Biochemist: The target is 2-amino-4-hydroxy-6-hydroxymethyldihydropteridine diphosphokinase, a folate synthesis enzyme from Actinomycetes.

Its sequence: MTPLPGGRLVPPTRNTQAKLDRLARDEVRANETPQHSVAAILALGANLGNRAETLDAAVRDLSDVPGILEVTLSPVVDSVAVKLDGPDPDAPGYLNAVARVRTTLSPRDLLAAGAEIERAHGRERLERWGDRTLDIDIITYGDLEIETPTLTIPHPRAVERDFVLGPWWALDPDAILPGVGPVAELLRALQTTPIETERP

The starting binder, a nanobody numbered sequentially along its chain: EVQLLESGGGEVQPGGSLRLSCAASGFTISDFLMSWYRQAPGKQREWVSVILRNGGTVYAESVKGRFTISRDNAKNTLYLQMSSLRAEDTAVYYCARFPIDYSPSSRRSWGQGTLVTVKP

Here is the predicted structure of the unmutated complex.
């Protein structure tokens, strides 16, 4: 569940003004600088080149962002690359991990920092739907639940991605996906065995 | 055009049972994660349960073992079977469609809610 903007109980009206009000409130929250640092979960994926070095470099880049105070990387897992015509087990797969960061950046500024790091690594795009060198997605930002045209927190697809949930569970077995439930229970409900990943 | 319409709320004694329904239109419920939430007077809305596209279910600890989420894809309807009801279960219950992506057609949608009152 996304708590409705401002925590207010909103009977489900379909009028255009109520939708605009919710969007405006979520946009304000997406840009709000917190008074105290917030823990956020980022999903990292690397597909091209030296994938492990790309993830390590991304962690260093994140650690260097003003307003990102701590970065902790989960165990890394392999996943299958997906192309325009579906999964392609013959293509190089992704390495995936999650990073827990402690940040004083607003959600939007954190997104922008991730996008800048992606761009620094993204010069080797090969096709329209092709793999990127590095993907960084915000999965959670504290217990925030917002929905805007360009940023939805928690990430809408995390619930079904074992290559996110597995590393996250390995990092924090008590992790909760806000509005959805415990990560351990989500992994079980997907009928996916939790990934037994080694920590460094 | 997306609509979610809850029904089945009412008054019940402690220990009793109710079944809530949520009729969906404008989309196919099996294409989305579907959830129940509730909001008690003076409290924030809280998540109760979710059913995943593959049929897997997850429950909040406060309702585990007493509530069962299910769906009937042929009727495009989500259900919440509630048993062993307690006074603290008194709330307006909402069904919700979880977003898939950023497109306007896949955004979270809410029903209008149905009141469940468990008498003290």

Where is the site?

Structural biologist: It spans the target's strands and loops from E145 to E160, its G179–P182 loop and its E185–L190 helix. All structures and binding changes here are computed, not measured. Each candidate mutates the template, the best nanobody so far.

Biochemist: In CDR3, P99 rests against target P156, and the R108 backbone hydrogen-bonds to target E147. How does P99G/R108G change affinity?

Structural biologist: Predicted affinity falls sharply, and no reliable pose emerges. Two glycines probably make the loop too flexible.

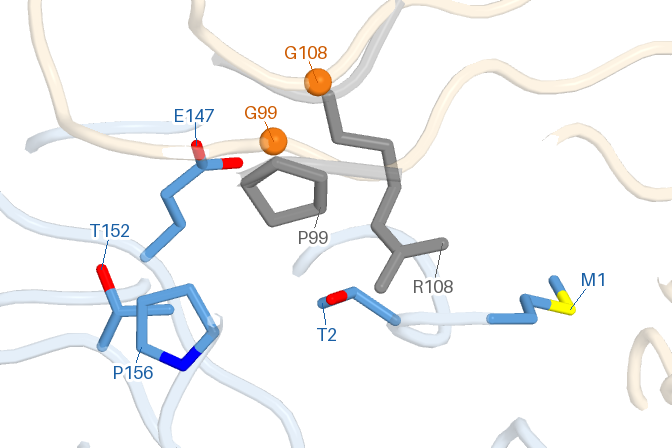
P99G/R108G overlaid on the earlier pose, with old side chains gray, new ones orange and target residues, including E147 and P156, blue. Each close-up shows one of several predicted models, with close polar atoms joined by dashes; a bond that most other predictions lack is treated as absent in the text.

Biochemist: T57 in CDR2 grazes target R188 and A189. How does T57W alter the interaction?

Structural biologist: The modelled interaction is greatly diminished, with no dependable placement. Tryptophan may be too bulky, though the contacts don't establish that.

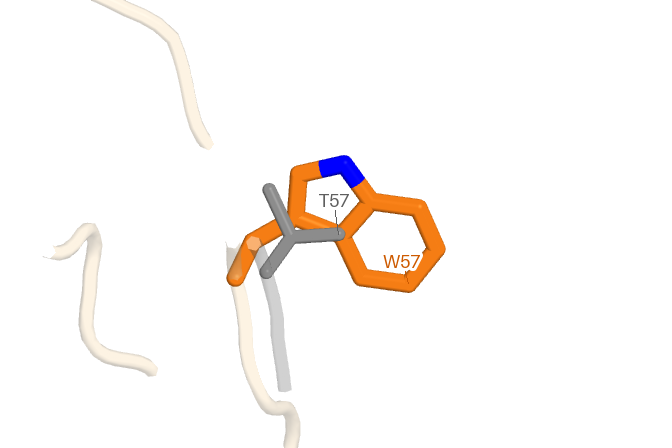
T57W, with no target residue near enough to draw.

Biochemist: L33 in CDR1 contacts target V159 and E160, and Y102 in CDR3 lies against target L151 and T152. Is L33V/Y102D a downgrade?

Structural biologist: No, a predicted upgrade, and the new template. V33 keeps both partners, while D102 only brushes target P149. Binder W47 gains a hydrogen bond to the target's V180 backbone, and binder R53 adds packing and a backbone hydrogen bond with target E160. The smaller valine may allow closer seating, but either mutation could be responsible.

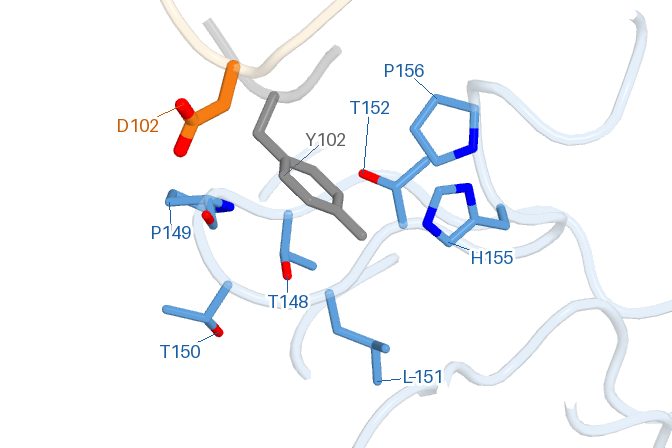
Y102D with target P149, L151 and T152.

Biochemist: From those V33 and D102 contacts, how would you classify V33Y/D102W?

Structural biologist: Strongly affinity-reducing in the prediction, without a credible pose. Either large ring could crowd the interface.

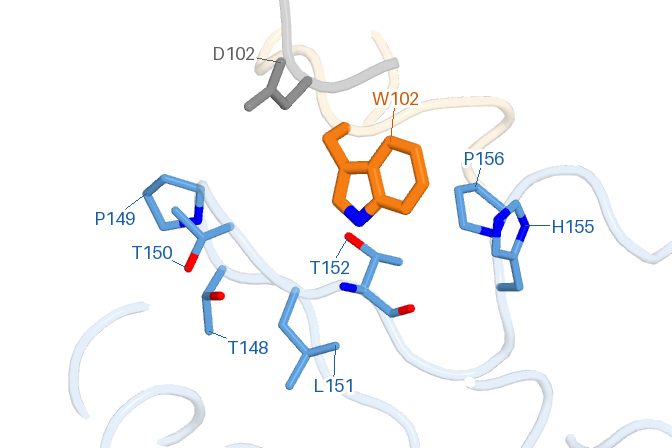
D102W with target P149, L151 and T152.

Biochemist: P99 meets target P156, and its CDR3 neighbour D101 skims target R157. Is P99M/D101Y better, worse or equivalent?

Structural biologist: A worse predicted binder. The pose shifts, with the M99 backbone hydrogen-bonding to target R157 and Y101 skimming it. Binder D102 gains a salt bridge to target R161, and binder P104 and S106 bond to the target's T152 backbone. These gains may not repay losing proline's rigidity or aspartate's charge.

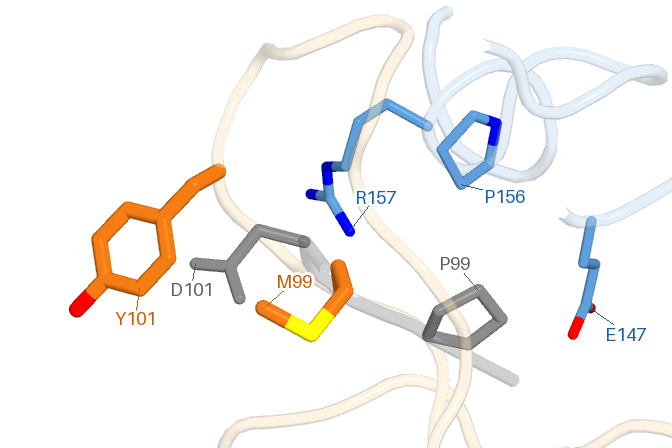
P99M/D101Y with target E147, P156 and R157.

Biochemist: V58 in CDR2 sits against target E185 and L186, while R107 in CDR3 lightly touches target E147. What does V58K/R107L do to affinity?

Structural biologist: Predicted affinity drops steeply, leaving the pose uncertain. Lysine may fit valine's spot poorly despite the nearby glutamate, or losing arginine's charge may matter.

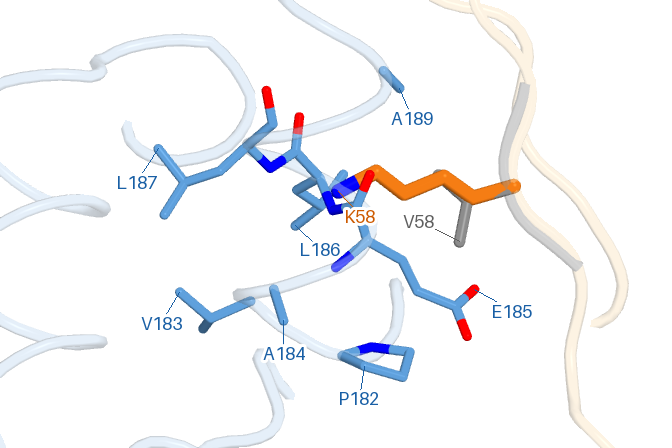
V58K overlaid on the earlier pose, with target E185 and L186.

Biochemist: V33 contacts target V159 and E160, and P99 target P156. How does V33L/P99G affect the interaction?

Structural biologist: It is much diminished in the model, with no trustworthy pose. The starting design accommodates L33, so suspicion falls on glycine loosening CDR3.

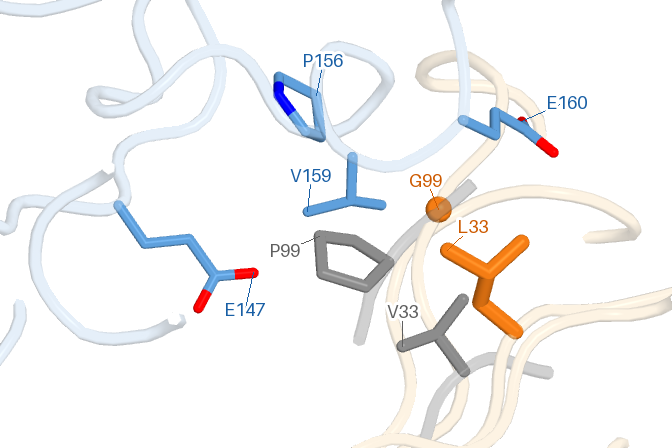
V33L/P99G with target P156, V159 and E160.

Biochemist: L52 in CDR2 leans on target A189 and L190, and V33 on target V159 and E160. Is V33I/L52I a step down?

Structural biologist: Yes, a predicted downgrade. Both keep their partners, and I52 also reaches target E160. The contacts don't explain the loss.

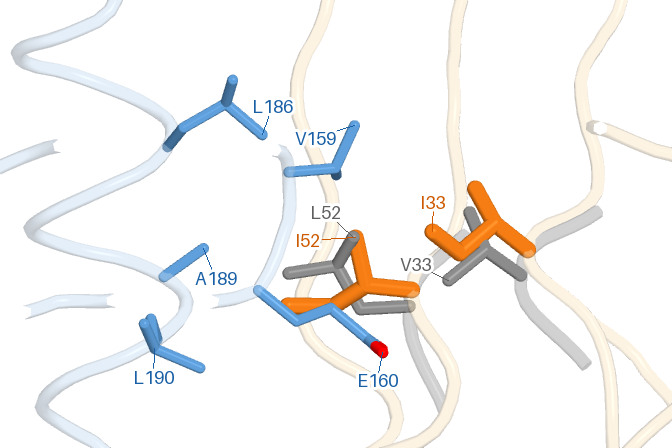
V33I/L52I with target V159, E160, A189 and L190.

Biochemist: R53 in CDR2 holds target E160 through a salt bridge, packing and a backbone hydrogen bond. F98 in CDR3 presses on target V180. How does R53Y/F98L classify?

Structural biologist: As markedly affinity-reducing, by prediction. Y53 has no stable contact, L98 hardly reaches target V180, and binder V33 loses target E160. Binder V50 and L52 gain packing on target V180 and L186, and binder R108 pairs with target E145, but losing the R53 salt bridge probably outweighs that.

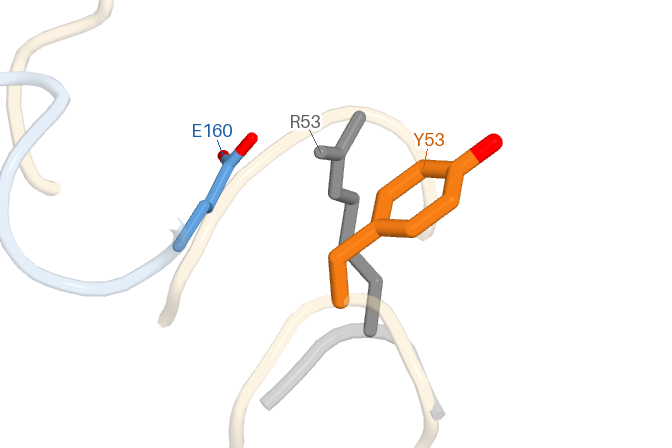
R53Y with target E160.

Biochemist: I29 in CDR1 makes no lasting target contact, and F98 lies on target V180. How do you rate I29V/F98L?

Structural biologist: A better predicted binder, which becomes the template. V29 also lacks steady contact, L98 grazes target V180, and binder D102 gains a hydrogen bond to the target's T152 backbone. The loops may settle differently, though neither mutation is isolated. This also points to R53Y as the previous candidate's problem.

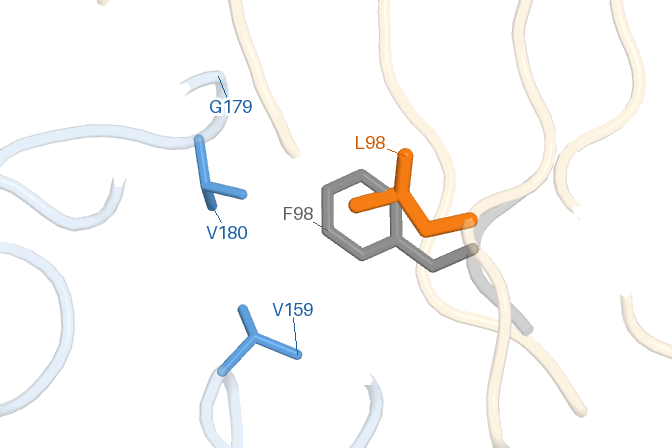
F98L with target V159, G179 and V180.

Biochemist: P99 rests on target P156, while D101 brushes target T152, P156 and R157. What happens to affinity with P99M/D101I?

Structural biologist: Computed affinity falls a long way. The pose moves, both new residues merely skim target R157, and binder D102 loses its hydrogen bonds to target T152. The original pair plausibly holds CDR3 in shape.

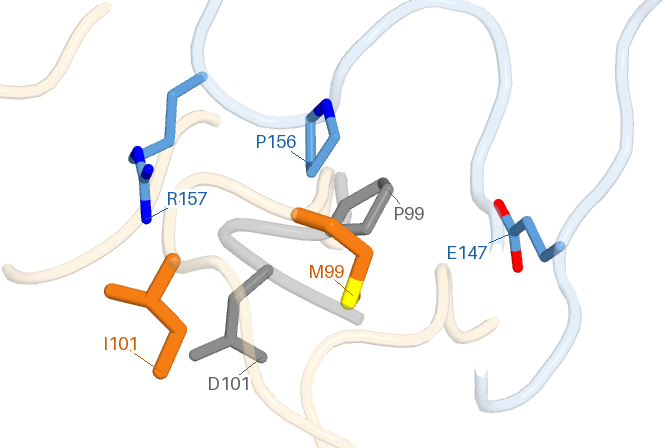
P99M/D101I with target E147, P156 and R157.

Biochemist: L52 now contacts target E160, A189 and L190, and D101 has those same light touches. How does L52I/D101S change the interaction?

Structural biologist: The predicted interaction is greatly diminished. I52 keeps its partners and S101 grazes target P156 and R157, but the pose shifts and binder D102 loses its bond to the target's T152 backbone. Both I52 candidates lose ground, so branching near the backbone may fit poorly there, though S101 could contribute.

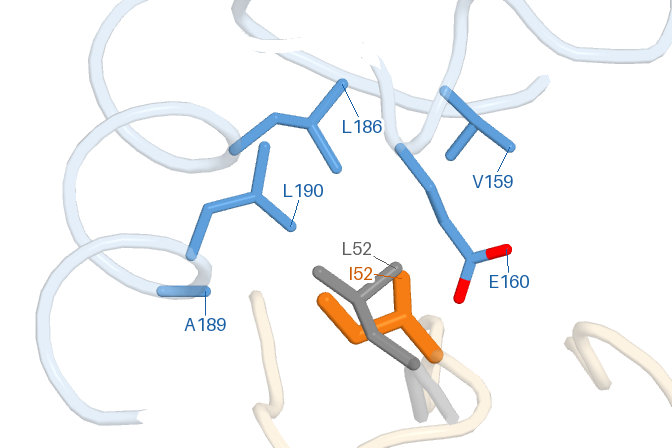
L52I with target E160, A189 and L190.

Biochemist: N54 in CDR2 hydrogen-bonds to the target backbone at A189, L190 and T193, and nestles against target T193 and I195. R107 bonds to the target's E147 backbone. Is N54T/R107P a downgrade?

Structural biologist: Yes, a large predicted one, with no convincing pose. Threonine may not reproduce the amide's bonds, and proline cannot donate arginine's.

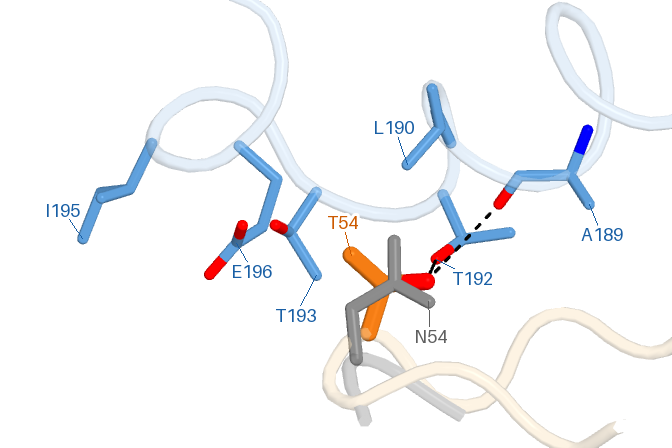
N54T with target A189, L190, T193 and I195.

Biochemist: The backbone of I100 in CDR3 hydrogen-bonds to target R157. Which class does I100E fall into?

Structural biologist: Affinity-reducing, as modelled. That bond survives, but a shifted pose puts binder R45 and R53 near target R22 and R157, respectively. Binder V33 loses target V159, and binder Y37 and W47 lose hydrogen bonds to target G179 and V180. Charge repulsion and lost anchors probably both cost something.

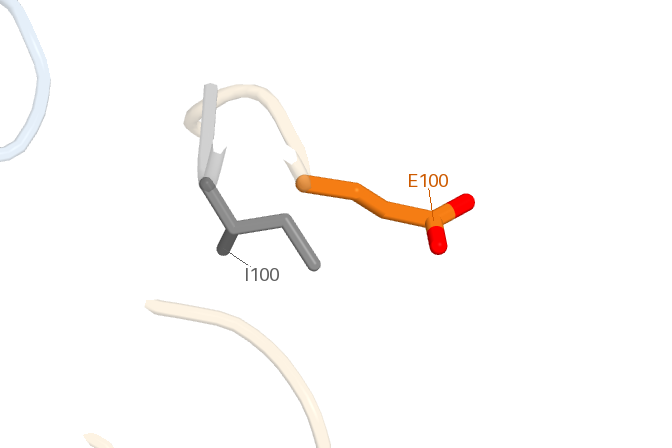
I100E with the old binder overlaid on the new pose and no target residue near enough to draw.

Biochemist: V50 in CDR2 just reaches target V180 and L186. Is V50T better, worse or equivalent?

Structural biologist: A better binder by prediction, and the new template. T50 hydrogen-bonds to the target's V180 backbone. Threonine is close to valine in shape, so its hydroxyl likely adds a bond without crowding.

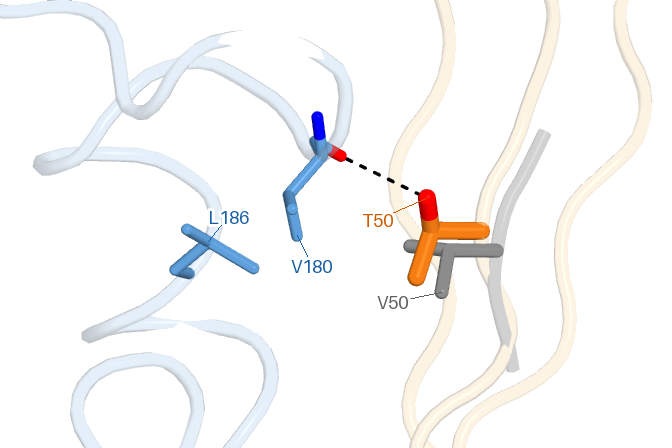
V50T with target V180 and L186.

Biochemist: Which design is best overall?

Structural biologist: The one carrying I29V/L33V/V50T/F98L/Y102D, which has a confidently modelled interface and is predicted to bind far better than the start.

Its sequence: EVQLLESGGGEVQPGGSLRLSCAASGFTVSDFVMSWYRQAPGKQREWVSTILRNGGTVYAESVKGRFTISRDNAKNTLYLQMSSLRAEDTAVYYCARLPIDDSPSSRRSWGQGTLVTVKP

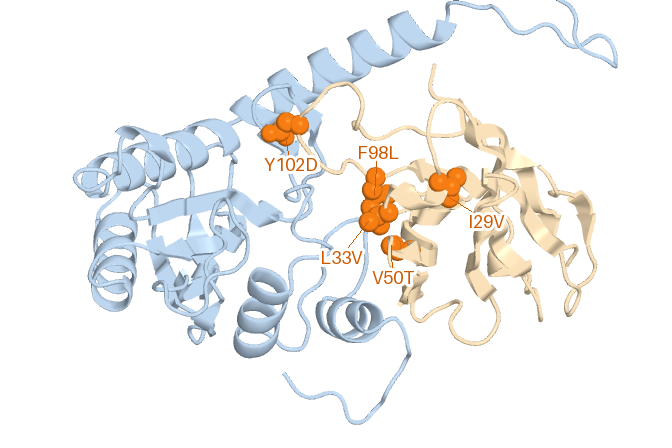
The final complex, with the target pale blue, the binder pale orange and side chains differing from the start as orange spheres.

Biochemist: What does this target want from a binder?

Structural biologist: The predictions favor hydrogen-bond donors facing the backbone of target G179 and V180: the framework aromatics Y37 and W47, and the small T50, with L98 packing alongside. Against the target helix they favor hydrophobic L52 and V58 and the amide of N54. Target V159 and E160 suit a compact V33, with R53 supplying the charge for E160. In CDR3, rigid P99 meets target P156, D102 bonds to target T152, and R108 pairs with target E145 and E147.

They disfavor tryptophan at binder position 57 and glutamate at 100. Judging less certainly from paired mutations, they also disfavor larger residues at 33, isoleucine at 52, and replacing R53, N54, V58, P99, D101 or R107. Extra contacts alone are a poor guide, since some candidates gain several and still lose predicted affinity.